A valine on the face of a β-sheet sat at the centre of the binding site on this target, a DUF503 domain-containing protein from Chloroflexota. The binder was a nanobody (VHH). All structures and outcomes described here were computed, and none was measured.

Target sequence: MHIGACTLTLNIHSSRSLKDKRQILRSITDRLKHRFNVSVSEVDNNNSWTTATLGIVCVSNDKQFTNELISRAINFVNSDRLPIEILDTSTDIISGSN

Starting nanobody: EVQLVESGGGVVQPGGSLRLSCAASGSTVSDNFMAWYRQAPGKQRELVALILSSGYTDSADSVKGRFTISRVNAKDTVYLQMNSLRPEDTALYYCYMINLRSRDLGRYWGQGTLVTVSS

Here is the predicted structure of the unmutated complex.
Amino acid sequence: MHIGACTLTLNIHSSRSLKDKRQILRSITDRLKHRFNVSVSEVDNNNSWTTATLGIVCVSNDKQFTNELISRAINFVNSDRLPIEILDTSTDIISGSN
Amino acid sequence: EVQLVESGGGVVQPGGSLRLSCAASGSTVSDNFMAWYRQAPGKQRELVALILSSGYTDSADSVKGRFTISRVNAKDTVYLQMNSLRPEDTALYYCYMINLRSRDLGRYWGQGTLVTVSS
């Protein structure tokens, strides 16, 4: 069993307030949770209206599938109908056996 | 700062049951990746069970059907229900968190709780 951990830094062009950002992020995180077996949360509490960081953790029995699940989650965020740009990604794979 | 405190370990006979608890502070269990690991004497630490923020759970093949992970978000606590215990389940059991609220995805271990299964 392998654990994939990832951070995504997002630019949310349509956000005009912290309340707006929270609503957009909630939609994204709820859809990620529904579509994939992942843990996902907003990482920091910066005061930017338009930037946010998401932390994502997924698991699978195969290291290659763990990388693929992370890539699918990233692609899902990138293909959202909301004007969202991924500014940065950071990914790590953790072996669960041993 | 995140802290994890395990409890519920003890000595039990084969076929018995125990429930382990892991109380989290400094972050919440509902937003994070939570797991139980164990380390038997002379062996490497191994993943036993996990729960994702989505509610998805999984467990190692060696304990599947016997061990169940769960959480109570209002208490910030994760549980490991261990049934049909065997001598090979004897180990130090650790709670583990990946903190999704930190930018570096900080990884935290509890100090462990000892489970001994002996006749």

Numbering is sequential along each chain and follows no antibody scheme. In the starting model, that valine, target Val57, met binder Phe33 from CDR1 and Ile98 and Leu100 from CDR3, while CDR2 lay along target Asn37 to Val40. Each mutant was built on the best design so far, called the working design, and compared with it.

## Mutant 1

The predicted effect of Phe33Gly, Leu100Ser and Arg101Ser on binding was strongly negative. No reliable pose emerged. Binder Phe33 had covered target Ile3, Val57 and Val59, and binder Leu100 had bridged two target strands, so the loss of hydrophobic cover was a likely cause.

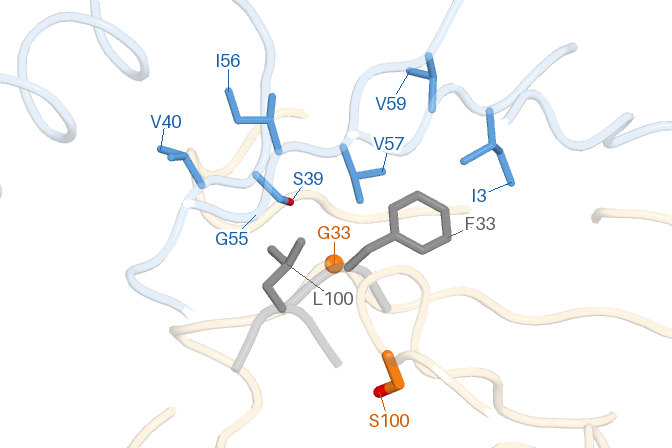
Leu100Ser and Phe33Gly are overlaid on the earlier pose near target Ile3, Ser39 and Val57, with old side chains gray, new ones orange and target residues blue. These views use one predicted model apiece and draw its polar contacts as dashes; the text goes by what most predictions agree on, which may be fewer bonds.

## Mutant 2

Leu50Val, Ser59His and Leu100Phe were a probable wash in the prediction. Binder Val50 still rested on target Val59, and position 59 still only grazed target Met1. Binder Phe100 covered much the same patch as the leucine, suggesting room for a ring. The substitutions were not kept.

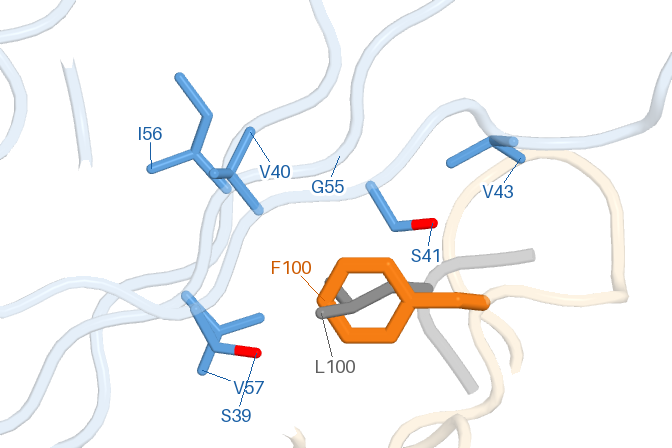
Leu100Phe is shown with target Ser39, Val40, Ser41, Gly55 and Val57.

## Mutant 3

Tyr56Trp and Tyr96Arg were predicted to reduce affinity relative to the working design. Binder Tyr56 had leaned on target Asn37, and binder Tyr96 had brushed target Ile94. The new pose was too uncertain to show whether the larger ring or the charge beside a hydrophobic surface mattered more.

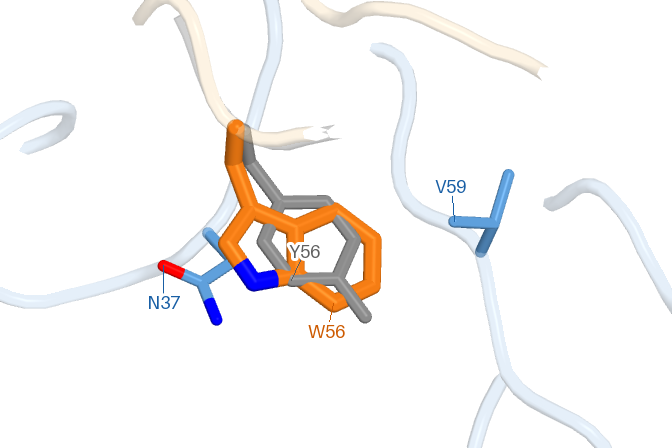
Tyr56Trp is shown with target Asn37 and Val59.

## Mutant 4

Ser54Arg, Tyr56Glu and Arg101Asp brought a steep decline in computed affinity. Binder Ser54 had hydrogen-bonded to the backbone of target Val38 and touched target Lys33. An arginine there may have been crowded or repelled, and Glu56 lacked the ring that had met target Asn37, but there was no dependable pose to check.

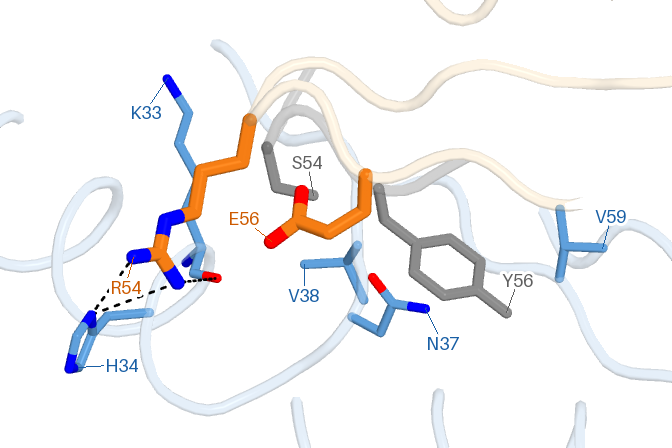
Ser54Arg and Tyr56Glu are shown with target Lys33, Asn37 and Val38.

## Mutant 5

The modelled effect of Ile98Ala and Leu100Val on binding was strongly negative. Both shortened CDR3 side chains that had pressed against target Val57, and the nanobody could no longer be placed with confidence. Hydrophobic character without enough reach was probably insufficient here.

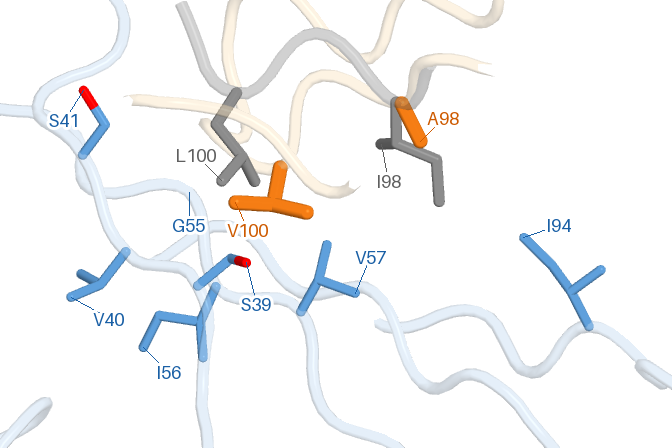
Leu100Val and Ile98Ala are overlaid on the earlier pose near target Ser39, Gly55 and Val57.

## Mutant 6

Leu52Tyr, Leu105Thr and Arg107Lys were predicted to be a severe impairment. Binder Leu52 had nestled against target Asn37, Val38 and Val59, and binder Leu105 against target Ala5 to Thr7. Binder Arg107 had formed a salt bridge with target Asp92. The mutant's pose was unresolved, leaving the cause open.

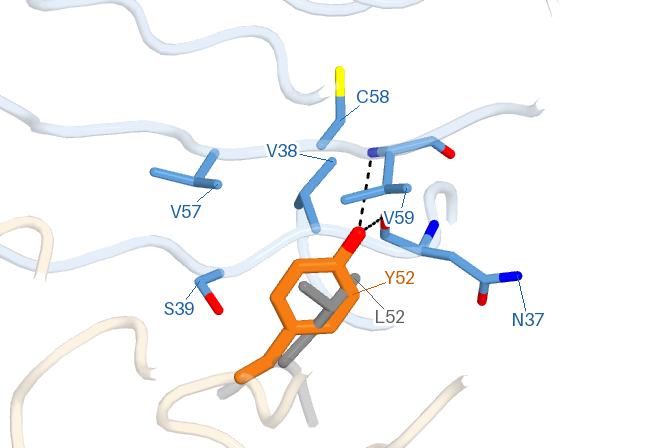
Leu52Tyr is shown with target Asn37, Val38 and Val59.

## Mutant 7

Thr28Ser, Leu50Gly and Arg107His were predicted to enhance affinity greatly, and this mutant became the working design. Binder Gly50 gave up the leucine's contact with target Val59, binder His107 lost the salt bridge to target Asp92, and position 28 made no steady contact in either form.

Those losses did not explain the gain. Removing the leucine may have let neighbouring residues settle, since binder Leu47 now reached target Ile3 and binder Ser53 traded a hydrogen bond to target Val40 for another to target Ser39. None of the substitutions was tested alone.

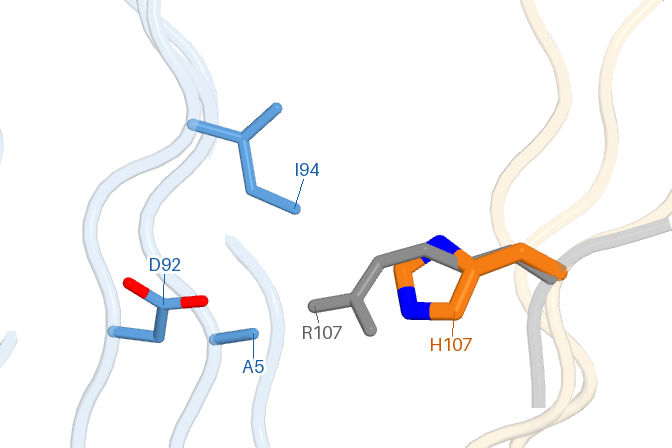
Arg107His is shown with target Ala5, Asp92 and Ile94.

## Mutant 8

Val29Ile and Ser102Lys improved computed affinity, and both joined the working design. Binder position 29 remained without steady contact, and Lys102 only brushed target Val43, so the benefit was probably indirect. Binder Arg101 gained packing against target Asp44, and binder Asp58 gained a hydrogen bond to target Asn61 as binder Asp61 lost its own.

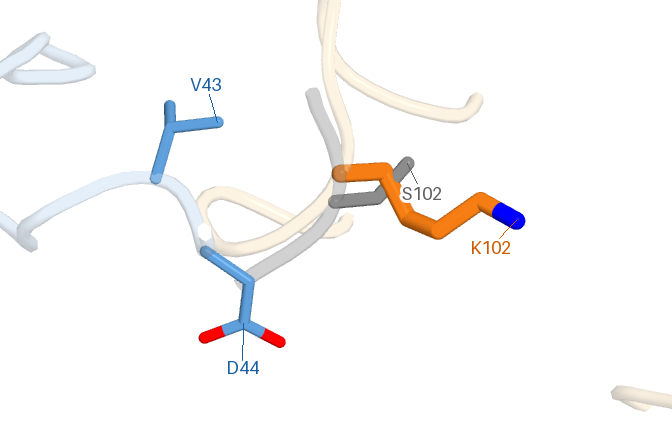
Ser102Lys is shown with target Val43 and Asp44.

## Mutant 9

The expected effect of Leu52Gln and Ile98Leu on binding was strongly negative. Binder Gln52 left target Asn37 and formed hydrogen bonds with target Ser39 and the Val57 backbone, while binder Leu98 stayed on target Val57. The new bonds may not have repaid the cost of stripping water from an amide, or the altered branching at position 98 may have fitted poorly.

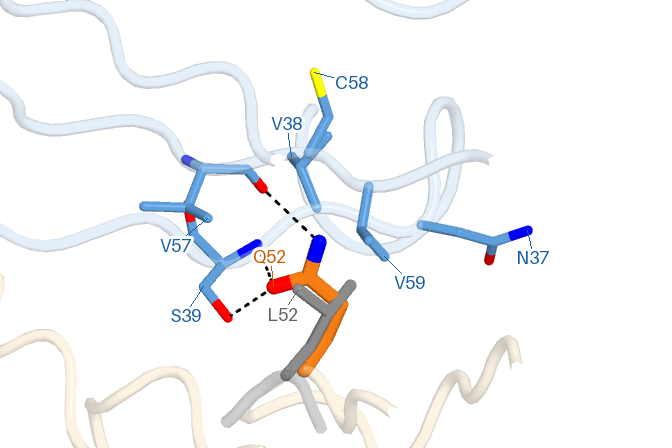
Leu52Gln is shown with target Asn37, Val38, Ser39 and Val57.

## Mutant 10

Asp31Gly, Arg101Ser and Leu105Arg came out as a major impairment in the prediction. Binder Arg101 had held target Asp44 through packing, a salt bridge and a backbone hydrogen bond, none of which serine kept. Binder Arg105 left target Thr7 for its own salt bridge to Asp44, apparently too little compensation. Binder Gly31 lost only a faint contact with target Ser41.

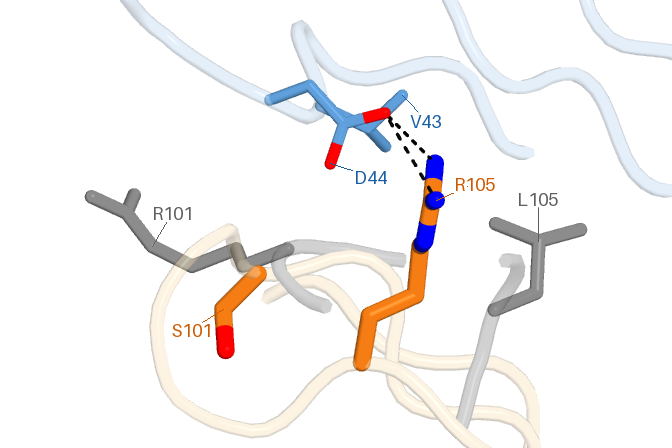
Leu105Arg and Arg101Ser are shown near target Val43 and Asp44, with the old binder overlaid on the new pose.

## Mutant 11

Leu52Gly, Tyr56His and Lys102Arg were predicted to reduce affinity sharply. Binder His56 still met target Asn37, and binder Arg102 stayed peripheral. Glycine at position 52 gave up the packing against target Asn37 and Val38, which made it the likeliest cause.

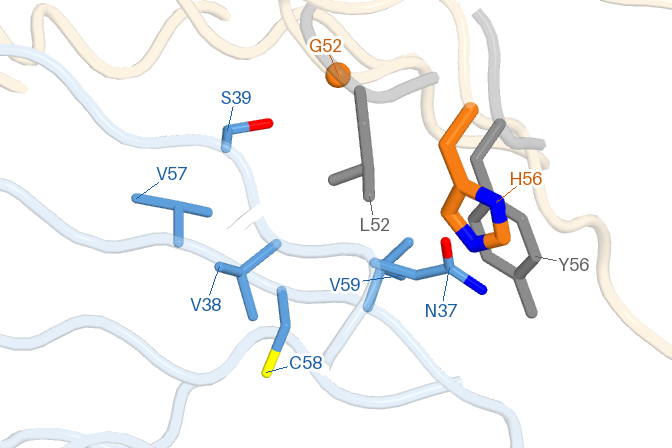
Leu52Gly and Tyr56His are shown with target Asn37, Val38 and Ser39.

## Mutant 12

Asp31Ser, Leu52Met and Leu105Trp produced a large decline in modelled affinity. Binder Met52 shifted from target Asn37 toward Cys58 and Val59, and binder Trp105 exchanged target Thr7 for Ala5, Cys6, Gly55 and Val57. Binder Ser31 stayed marginal. Hydrogen bonds from binder Ser53 and Asp58 disappeared, so the longer side chains may have nudged CDR2 out of place.

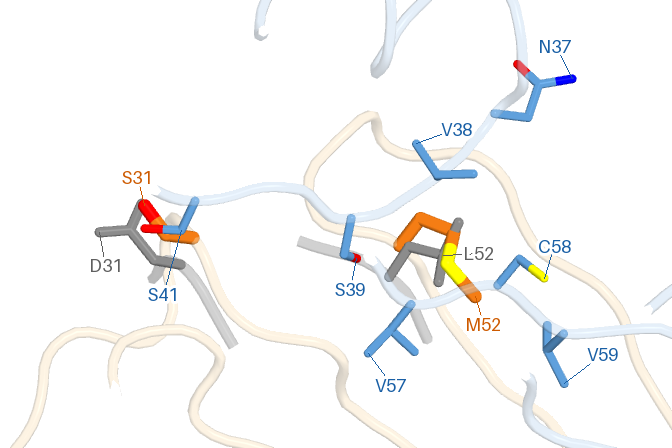
Leu52Met and Asp31Ser are shown with target Val38, Ser41, Cys58 and Val59.

## Mutant 13

The predicted effect of Asp31Asn, Gly50Leu and Lys102Ser on binding was strongly negative. Binder Asn31 settled on target Ser41, and the restored binder Leu50 on target Met1 and Val59. However, binder Leu47 and Ser53 lost the contacts they had gained in mutant 7. This fitted the idea that a side chain at position 50 obstructs its neighbours, although the reversal at position 102 may also have contributed.

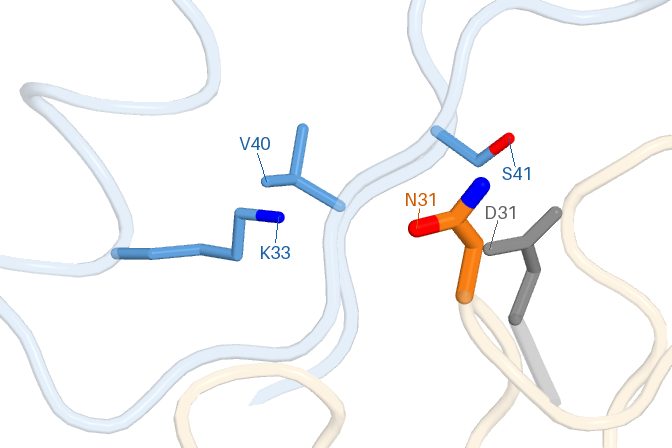
Asp31Asn is shown with target Lys33, Val40 and Ser41.

## Mutant 14

Asp31Phe and Leu52Met were computed to be a severe impairment. Binder Phe31 merely skimmed target Ser41, as the aspartate had. Binder Met52 spread along target Val57 to Val59 but again left Asn37, and binder Asp58 again lost its hydrogen bond to target Asn61. Leucine's shape may have mattered more than breadth of contact.

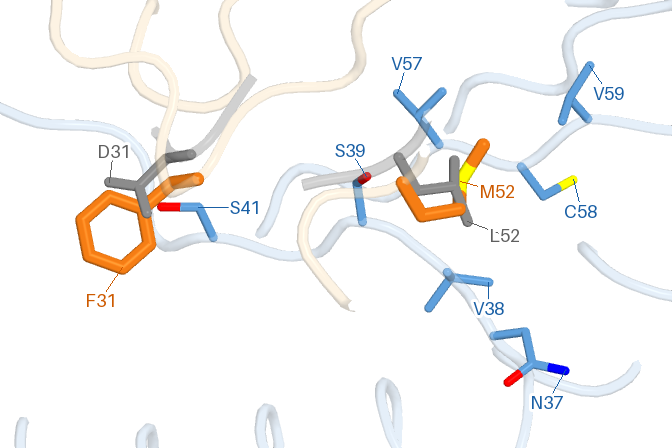
Leu52Met and Asp31Phe are shown with target Asn37, Ser41, Val57 and Val59.

## Mutant 15

Phe33Val and Arg103Ser were predicted to reduce affinity. Binder Val33 kept target Val57 but fell short of Ile3 and Val59, which the ring had spanned. Binder position 103 only grazed target Val43 before and after, so the smaller hydrophobic footprint was the more plausible explanation.

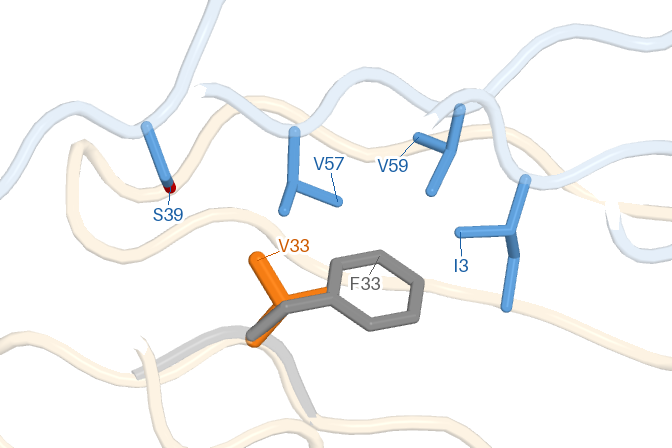
Phe33Val is shown with target Ile3, Val57 and Val59.

## Mutant 16

Phe33Met, Ser59Ile and Leu100Phe led to a steep fall in expected affinity. No trustworthy pose was found. Phe100 had been tolerated in mutant 2, though in a different background. Suspicion therefore fell more on the lost ring at binder position 33, or on the change at binder Ser59, whose backbone had hydrogen-bonded to target Asn61.

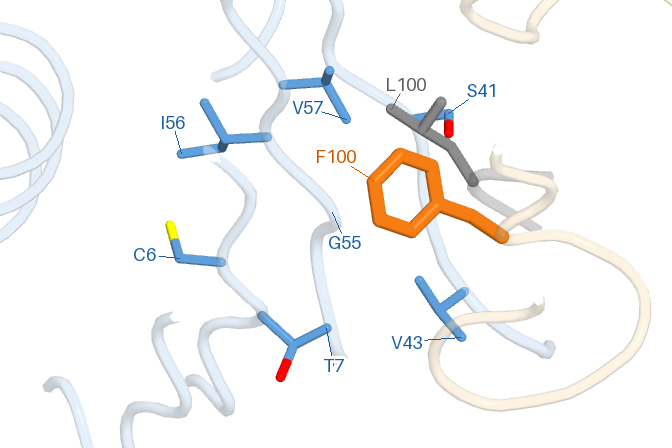
Leu100Phe is shown with target Ser41, Gly55, Ile56 and Val57.

## Mutant 17

The computed effect of Tyr96Phe and Leu105Ala on binding was strongly negative. Binder Phe96 still lay against target Ile3, but binder Ala105 no longer reached target Thr7. Binder Arg101 also lost its packing and backbone hydrogen bond with target Asp44, suggesting that Leu105 had helped to position CDR3.

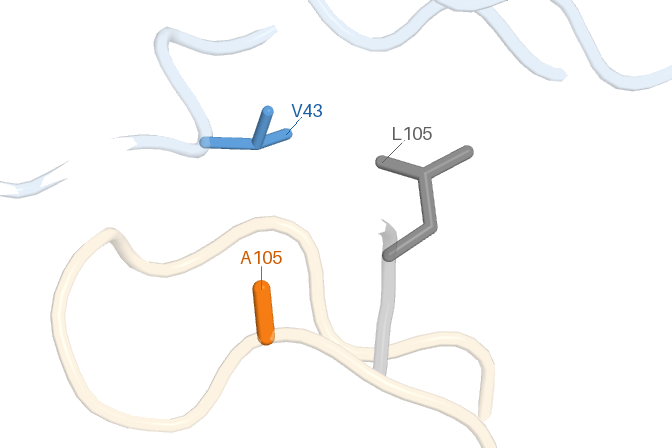
Leu105Ala is shown near target Val43, with the old binder overlaid on the new pose.

## The design and its interface

The best design overall was mutant 8, which carried Thr28Ser, Val29Ile, Leu50Gly, Ser102Lys and Arg107His. It was predicted to bind far better than the starting nanobody, with a confidently modelled interface.

Final nanobody: EVQLVESGGGVVQPGGSLRLSCAASGSSISDNFMAWYRQAPGKQRELVAGILSSGYTDSADSVKGRFTISRVNAKDTVYLQMNSLRPEDTALYYCYMINLRKRDLGHYWGQGTLVTVSS

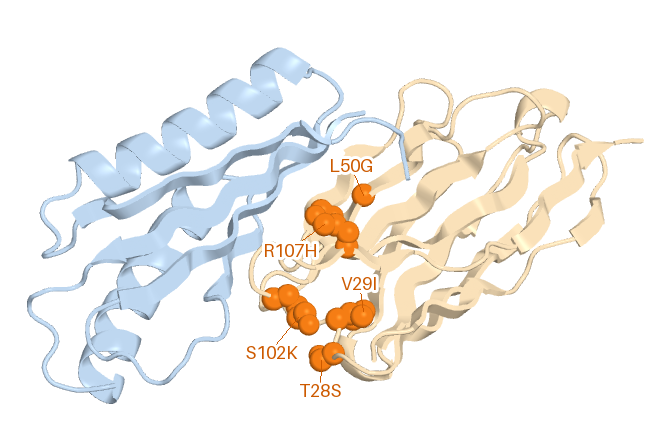
The final complex is shown with the target pale blue, the binder pale orange and the side chains that differ from the start as orange spheres.

The predictions favored hydrophobic cover around target Val57: an aromatic ring at binder position 33 that also reached target Ile3 and Val59, isoleucine at 98, and leucine or possibly phenylalanine at 100. On either side, they favored binder Leu52 and Tyr56 against target Asn37, and binder Leu105 against target Thr7. Polar contacts ringed this core, pairing binder Ser53 with target Ser39, binder Asp58 with target Asn61, and binder Arg101 with target Asp44. Glycine at binder position 50 accompanied the largest gain, and the salt bridge to target Asp92 appeared dispensable.

Because substitutions always came in groups, each of these preferences is an inference. The predictions weighed against shrinking the core side chains, restoring bulk at position 50 or removing Arg101. They also disfavored every mutant that replaced binder Leu52 or Leu105, even when the new residue added hydrogen bonds, a salt bridge or wider packing.